Target, a porin from Acidithiobacillus: MNHNALGNESQIYGVDYEYSAGPWMIEPYFQYMHTPKAPLLGVTHAFDNYGGALLADYSFTNTVSLGARAEYLEVGGKPGEKLNSAAIGLTDLPADSHAWSITLTPTYQSGGFFARAELSYVTASCPTGYGFSGANGTNTTQLRGMVETGFMF

Starting binder, a nanobody: QVQLQESGGGLVQAGGSLRLSCAASGSSIDNYIVGWYRQAPGKQRELVAHSIGAFFTMYADSVKGRFTISRDNAKNTVYLQMNSLKPEDTAVYYCNARDFFKFQGSPSYWGQGTQVTVSS

The predicted pose of the binder on its target:
């Protein structure tokens, strides 16, 4: 059994709901994932991963809006163990880690023209003395910005 | 406003592997919910896999452990790695991207589809 087989043994439960009213669009998302232990792959305790996202967009006018996304993830299991399986998605962080992100996306659209900016901040905290790429238990952060423009027909 | 182009489909024997690609153009997909759907003849289109935000993926029960969704944001591309293919996986596979941050809605964009055929 390799690490990709852990995806077949995982139980993933998610709930998503989209709400639109007036200038608001709001979409909460929640997920729980349970992965049983697999001692032959070095996974000695089950993983319980949970978290969610809140996505919101507010329209100030017919042409100007602001989007926001907040996310939180908690990885439960034996501190420092990793699933090492891309098939499971949330498995790149070791157990006893948590992460969150904030993304802001202002948008202008008039006629066929649009312009959109994005600012995104992601941070994670991992157990001291256990592997997280590039950080020995220190926070790992990423800040990303983007601007795009174009025409829609 | 994003255009999606699928590729990588084809004919493969059961137990084999394929990698589907979905190249996006016209807009960055970093903030989109991206996913793969499939439709077999005479059946409704069904979800295969989603990637939501920075942390979350979800798979249909029938493909868990065999299929993996991923993204390469530098190439503006979404992938579906399909391993241990079964004849039941035969379908047209569609890439989908849904924009969170559109005024008055959440428009969804579809590719043209790519045929995957798994022979016994």
């Amino acid at each position: 059994m390799n690490h990709n087989a852990l995806g077949n043994e995982s139980q993933i439960y998610g709930v998503d709901y989209e709400y639109s009213a007036g200038p608001w669009m709001i979409e909460p998302y929640f997920q729980y994932m349970h992965t049983p232990k697999a001692p032959l792959l070095g996974v000695t305790h089950a993983f319980d991963n949970y978290g969610g996202a809140l996505l919101a967009d507010y329209s100030f006018t017919n042409t100007v809006s602001l989007g926001a996304r907040a996310e939180y993830l908690e990885v439960g299991g034996k501190p420092g163990e990793k699933l090492n399986s891309a098939a499971i998605g949330l498995t790149d962080l070791p157990a006893d880690s948590h992460a969150w992100s904030i993304t802001l996306t202002p948008t202008y659209q008039s006629g066929g023209f649009f312009a959109r900016a994005e600012l995104s901040y992601v941070t994670a905290s991992c157990p001291t003395g256990y592997g997280f790429s590039g950080a020995n238990g220190t926070n790992t952060t990423q800040l990303r910005g983007m601007v795009e423009t174009g025409f829609m027909f | 406003q994003v255009q999606l182009q699928e590729s990588g489909g084809g004919l493969v024997q059961a137990g084999g592997s394929l990698r589907l690609s979905c190249a996006a153009s016209g807009s960055s997909i970093d903030n989109y919910i991206v996913g793969w759907y499939r439709q077999a003849p005479g059946k409704q289109r069904e979800l295969v896999a989603h990637s939501i935000g920075a942390f979350f993926t979800m798979y249909a029960d029938s493909v868990k452990g065999r299929f993996t969704i991923s993204r390469d944001n530098a190439k503006n591309t979404v992938y579906l790695q399909m391993n241990s293919l079964k004849p039941e996986d035969t379908a047209v596979y569609y890439c989908n991207a849904r924009d969170f941050f559109k005024f008055q809605g959440s428009p969804s964009y579809w590719g043209q589809g790519t045929q995957v055929t798994v022979s016994s």

The site lies mostly on the porin's strands and mixes charged residues, such as R69, E71, R116, E118 and R144, with aromatic and small ones, such as Y29, G51, G52 and V122. All three of the binder's CDR loops reach it. Numbering runs sequentially along each chain rather than by an antibody scheme, and mutations always refer to the binder. Every structure and binding outcome here is a computed prediction, not a measurement. Each step modifies the current lead, which at first is the starting binder.

Q: Binder N31, in CDR1, hydrogen-bonds to target R69, T105 and E118. Does N31D increase predicted binding, decrease it or leave it unchanged?

A: It decreases predicted binding, and the lead stays. No reliable pose emerges. Aspartate probably suffers from losing the amide's donor group and placing a negative charge beside target E118.

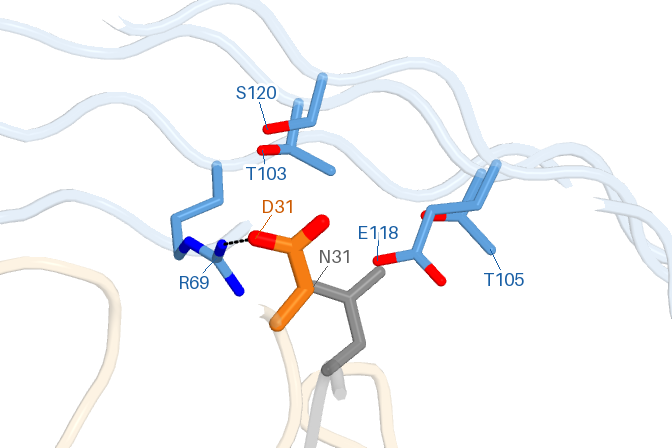
N31D near target R69, T105 and E118, with the old side chain gray, the new one orange and target residues blue. These views use one predicted model apiece and draw its polar contacts as dashes; some don't hold up in repeat predictions, and the text doesn't count them.

Q: Binder G105, in CDR3, has no lasting contact with the target. Would ordering G105H be expected to give me a better binder?

A: No, a worse one is predicted. Its placement is uncertain, and the contacts offer no explanation, though the loop may need glycine's flexibility.

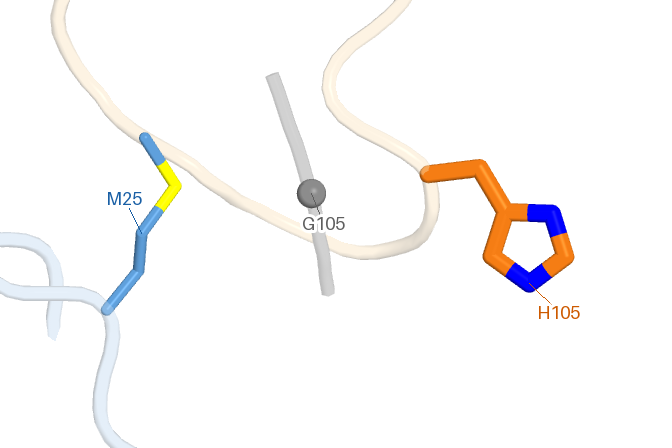
G105H laid onto the earlier pose, near target M25.

Q: Binder F56, in CDR2, rests against target Y29, Q31, G51 and G52. Is F56K harmful or helpful?

A: Very harmful, by the prediction, with no dependable pose. Glycines leave a flat patch of exposed strand, which likely suits a nonpolar side chain better than a charge.

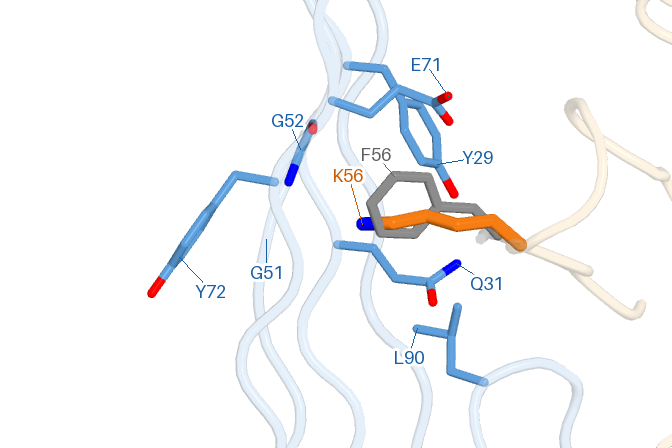
F56K laid onto the earlier pose, near target Y29, Q31, G51 and G52.

Q: Binder F55, also in CDR2, nestles among target E71, L73, A99, W100, S101 and V122. Would you keep the F55R variant or drop it?

A: Drop it; predicted binding suffers badly, and the binder cannot be placed with confidence. Despite the nearby target E71, this largely nonpolar pocket seems a poor home for arginine.

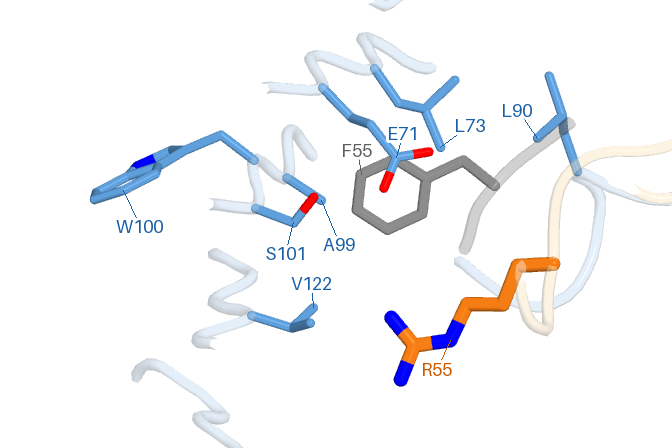
F55R laid onto the earlier pose, near target E71, L73, A99 and V122.

Q: What is the expected outcome of F56E, which replaces the ring lying on target Y29, Q31, G51 and G52?

A: Likely far weaker than the current lead, again without a trustworthy pose. Both charges fare badly here, suggesting that the patch needs nonpolar cover.

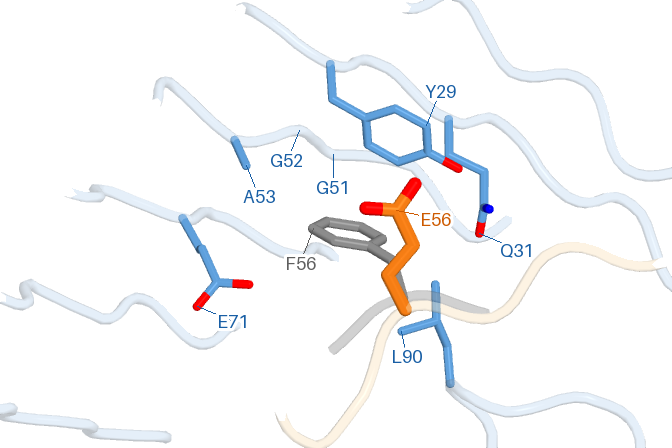
F56E laid onto the earlier pose, near target Y29, G51, G52 and E71.

Q: Binder N31 bonds to target R69, T105 and E118, binder Y32 and I33 graze target R116 and E27 respectively, and binder F56 covers the glycine patch. How would you classify the effect of N31R, Y32M, I33S and F56W together?

A: Predicted binding decreases, and the pose is unresolved. Arginine and tryptophan may be too bulky, but no single mutation can be blamed.

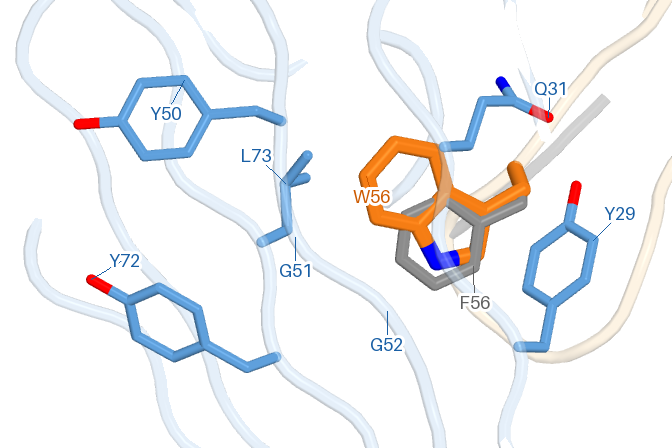
F56W near target Y29, Q31, G51 and G52.

Q: Binder S27 hydrogen-bonds to target E148, and binder S106 touches target M25. Binder Y32 skims target R116, and binder G53 skims target R69 and E71. Would combining S27V, Y32E, G53S and S106N give a better binder?

A: No, the prediction is a worse one, with no firm placement. Valine cannot make serine's side-chain hydrogen bond, which is one possible cost among several.

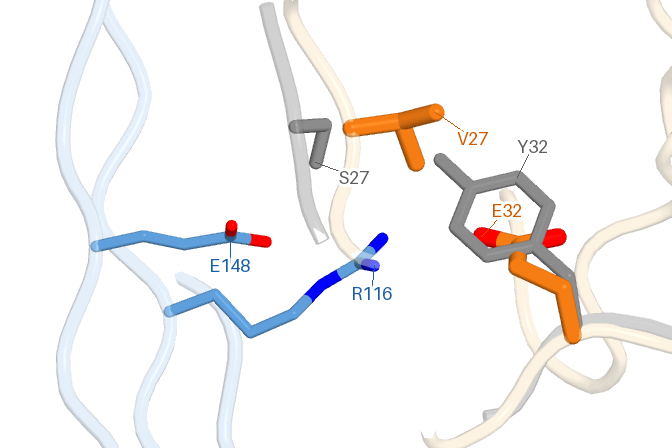
S27V and Y32E laid onto the earlier pose, near target R116 and E148.

Q: Binder F103, in CDR3, makes no consistent target contact in the current lead. Does F103R hurt or help?

A: It hurts, in the model. The arginine reaches target M25, and binder Y59 meets target I12. These added contacts do not explain the decline.

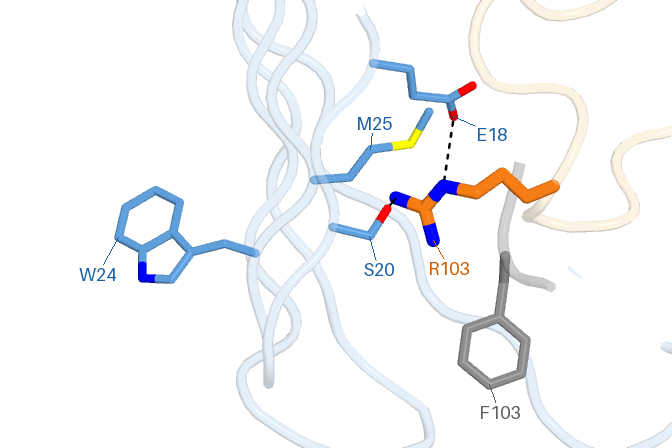
F103R near target E18 and M25, with the old binder laid onto the new pose.

Q: Binder F100, in CDR3, leans on target L55. Should the F100Q variant be kept or dropped?

A: Keep it; predicted binding improves, and it becomes the current lead. The glutamine hydrogen-bonds to target R69. Binder F101 gains target A56 and D57, and binder M58 gains target Y29, while binder N31 loses its bond to target T105. An amide plausibly suits this charged neighborhood better than a ring.

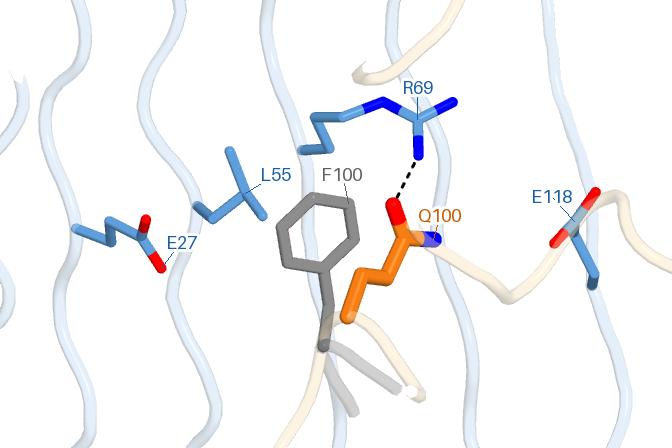
F100Q near target E27, L55, R69 and E118.

Q: In CDR2, binder A54 and T57 make backbone hydrogen bonds to target E71 and Q31 respectively, binder F55 fills its pocket, and binder Y59 touches target I12 and A87. What is expected from A54E, F55L, T57N and Y59D together?

A: Binding is likely improved, and all four carry forward. Binder E54 forms salt bridges with target R69 and R144 and a hydrogen bond to S120, though it lies near the like-charged E118. Binder L55 stays in the pocket, binder N57 adds contact with target G89, and binder D59 only brushes target I12. The new charge pairing may help, but the gain belongs to the set.

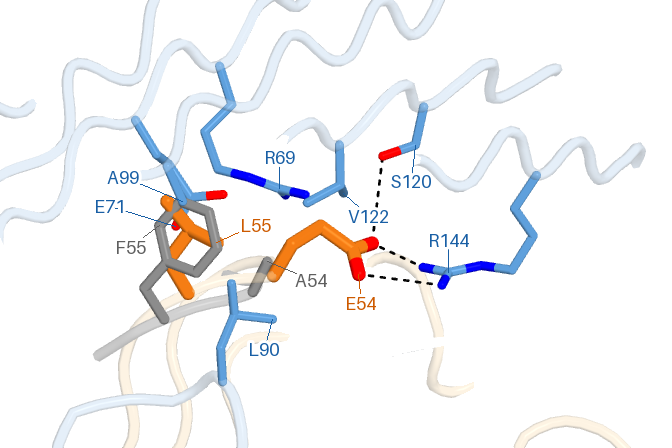
F55L and A54E near target R69, E71, S120, V122 and R144.

Q: Binder F56 now contacts target Y29, Q31, G51, G52, E71 and L73. Is binding increased, decreased or unchanged by F56L?

A: Increased, as predicted, making this the current lead. Leucine sits on target G51, G52 and A53 and makes a backbone hydrogen bond to target E71. Binder M58 regains target Y29, although binder E54 loses its bridge to target R69. A smaller nonpolar side chain may let the loop settle closer.

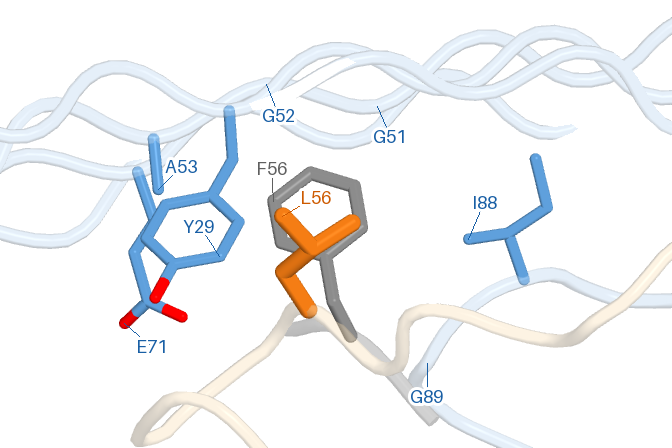
F56L near target Y29, G51, G52, A53 and E71.

Q: Binder L55 contacts target E71, L90, A99, W100, S101 and V122. Would ordering L55G get me a better binder?

A: No, a far worse one is predicted. The backbone bond to target E71 survives, but the side-chain packing vanishes and the pose moves. The pocket evidently needs filling.

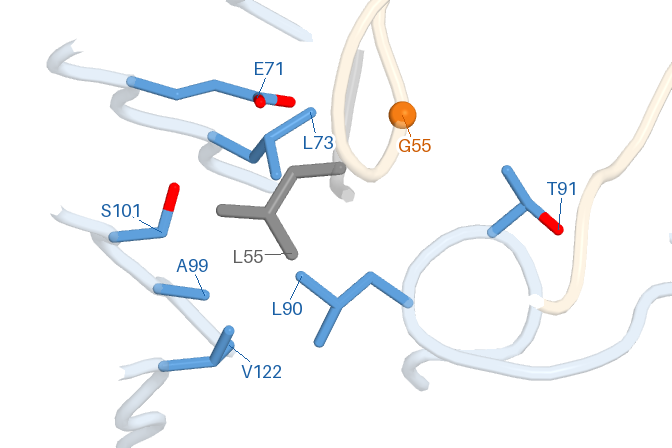
L55G near target E71, L90, A99 and V122.

Q: Binder S27 and N31 bond to target E148, with N31 also touching target R116. Binder I33 grazes target Y29 and L55, and binder N57 meets target Q31 and G89. Is the combination S27R, N31T, I33L and N57S harmful or helpful?

A: Harmful, the prediction suggests. Binder R27 forms a salt bridge with target E148, but binder T31 trades its hydrogen bond for packing on target T105 and E118. Binder L33 has no stable partner, binder S57 loses target G89, and the pose shifts. The new bridge apparently cannot offset the other changes.

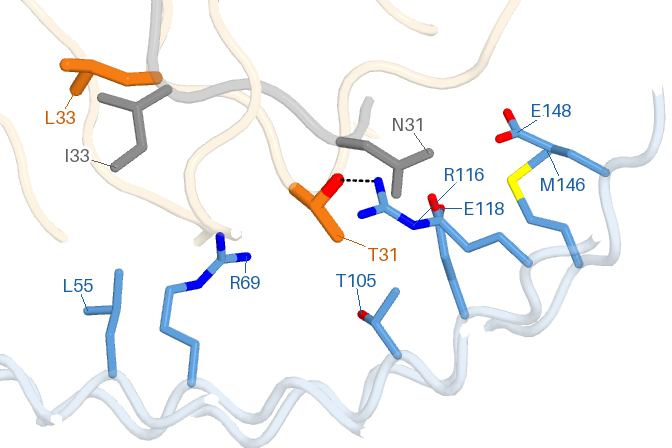
N31T and I33L near target L55, T105, R116, E118 and E148.

Q: Binder L55 occupies the pocket, and binder M58 lies on target G14, Y29, F30 and Q31. Binder Q100 bonds to target R69 and E118, and binder Q104 to target Q109. Would you keep a variant with L55F, M58F, Q100E and Q104R?

A: Drop it; modelled binding suffers. In a shifted pose, binder F55 adds target Y72 and L73, binder F58 loses target F30, and binder R104 bonds to target Q109 through backbone. Binder E100 pairs with target R69 but gives up E118, perhaps because glutamate lacks glutamine's donor group. Individual effects remain unclear.

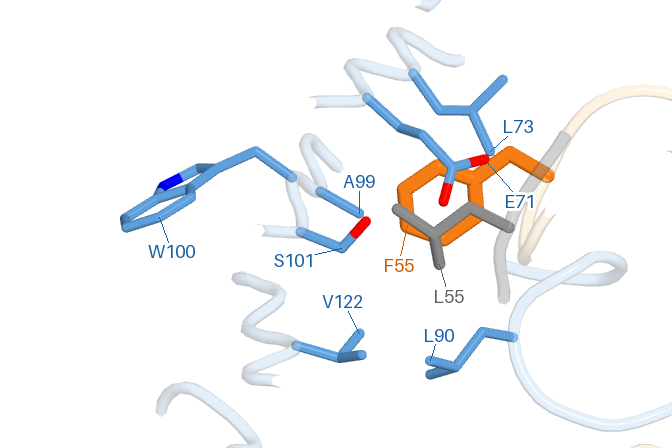
L55F near target E71, L73, L90 and V122.

Q: Binder K102, in CDR3, forms a salt bridge with target E18 and touches M25. What is the expected outcome of K102P?

A: Likely severely impaired relative to the current lead. Proline holds neither contact, and the binder repositions. Both the lost charge and a stiffened backbone could contribute.

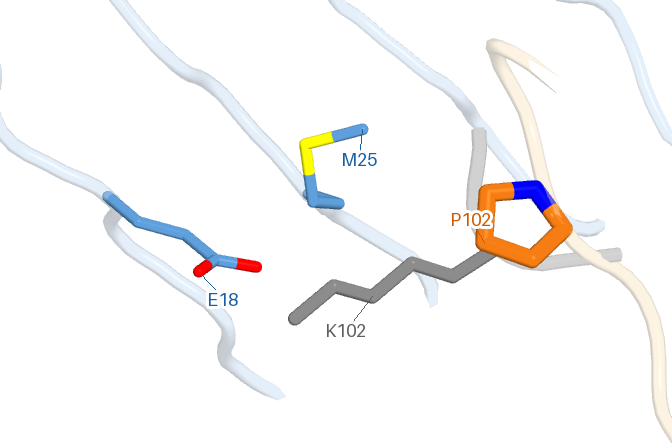
K102P near target E18 and M25.

Q: Binder L55 sits among target E71, L90, A99, W100, S101 and V122. How would you classify the effect of L55F alone?

A: Predicted binding decreases. The ring adds target Y72 and L73, but binder L56 loses its backbone bond to target E71, binder M58 leaves target Y29, and binder E54 stops packing on target S120. In this background, the extra bulk seems to unsettle its neighbors.

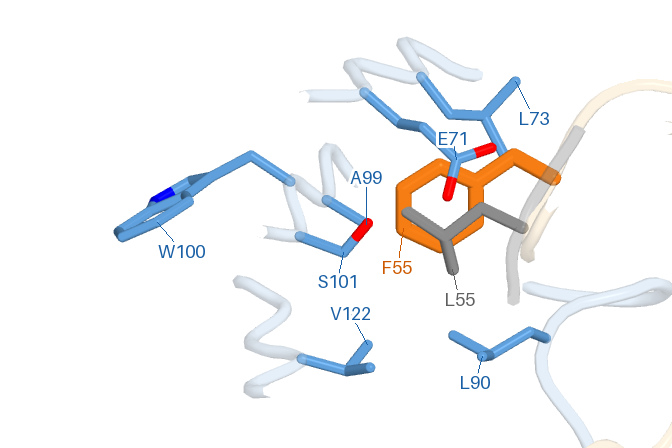
L55F near target E71, L73, A99, W100 and V122.

Q: Binder N31 contacts target R116 and E148, binder I33 skims target Y29 and L55, and binder D99 pairs with target R116. Binder F103 now lies against target T107, Q109, F114 and M152. Would N31D, I33R, D99N and F103Y together give a better binder?

A: No, a far worse one is expected. The pose moves, with binder D31 bridging to target R116 but nearing the like-charged E118, and binder R33 bridging to target E27. Binder N99 loses its partner, and binder Y103 swaps its packing for a bond to target E18. Those losses may outweigh the new bridges, though none is tested alone.

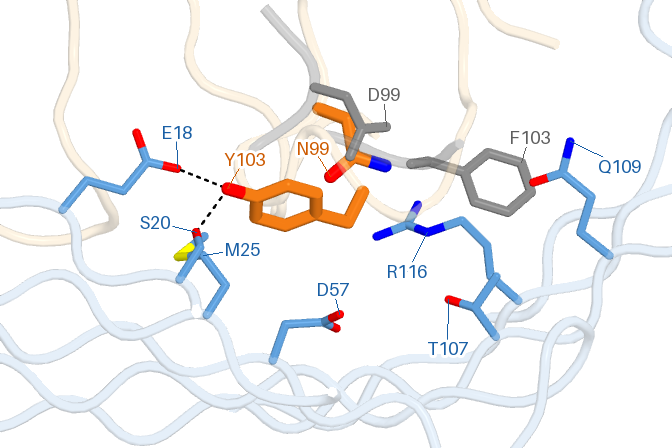
F103Y and D99N near target E18, T107, Q109 and R116.

The best design carries A54E, F55L, F56L, T57N, Y59D and F100Q. It is predicted to bind far better than the start, with a confidently modelled interface.

Its sequence: QVQLQESGGGLVQAGGSLRLSCAASGSSIDNYIVGWYRQAPGKQRELVAHSIGELLNMDADSVKGRFTISRDNAKNTVYLQMNSLKPEDTAVYYCNARDQFKFQGSPSYWGQGTQVTVSS

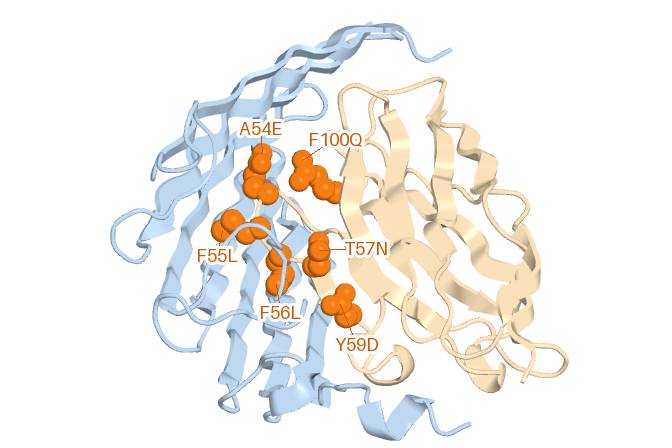
The final complex, with the target pale blue, the binder pale orange and side chains that differ from the start as orange spheres.

The predictions favor a CDR2 with leucines at binder positions 55 and 56, one filling the pocket by target A99 and V122, the other covering target G51 to A53. Backbone hydrogen bonds to target E71 and Q31 accompany them. Around this core, they favor glutamine at binder 100, between target R69 and E118, and lysine at binder 102, facing target E18. The best model also pairs binder D30 and E54 with target R144, binder R98 with target E27 and binder D99 with target R116, and packs binder F101 and F103 against the strands, though the value of these contacts is not isolated.

The predictions argue against arginine or glycine at binder 55, either charge at 56, aspartate at 31, proline at 102, arginine at 103 and histidine at 105. They also prefer leucine to phenylalanine at 55 and 56 in the later designs, so close fit appears to matter more than added bulk.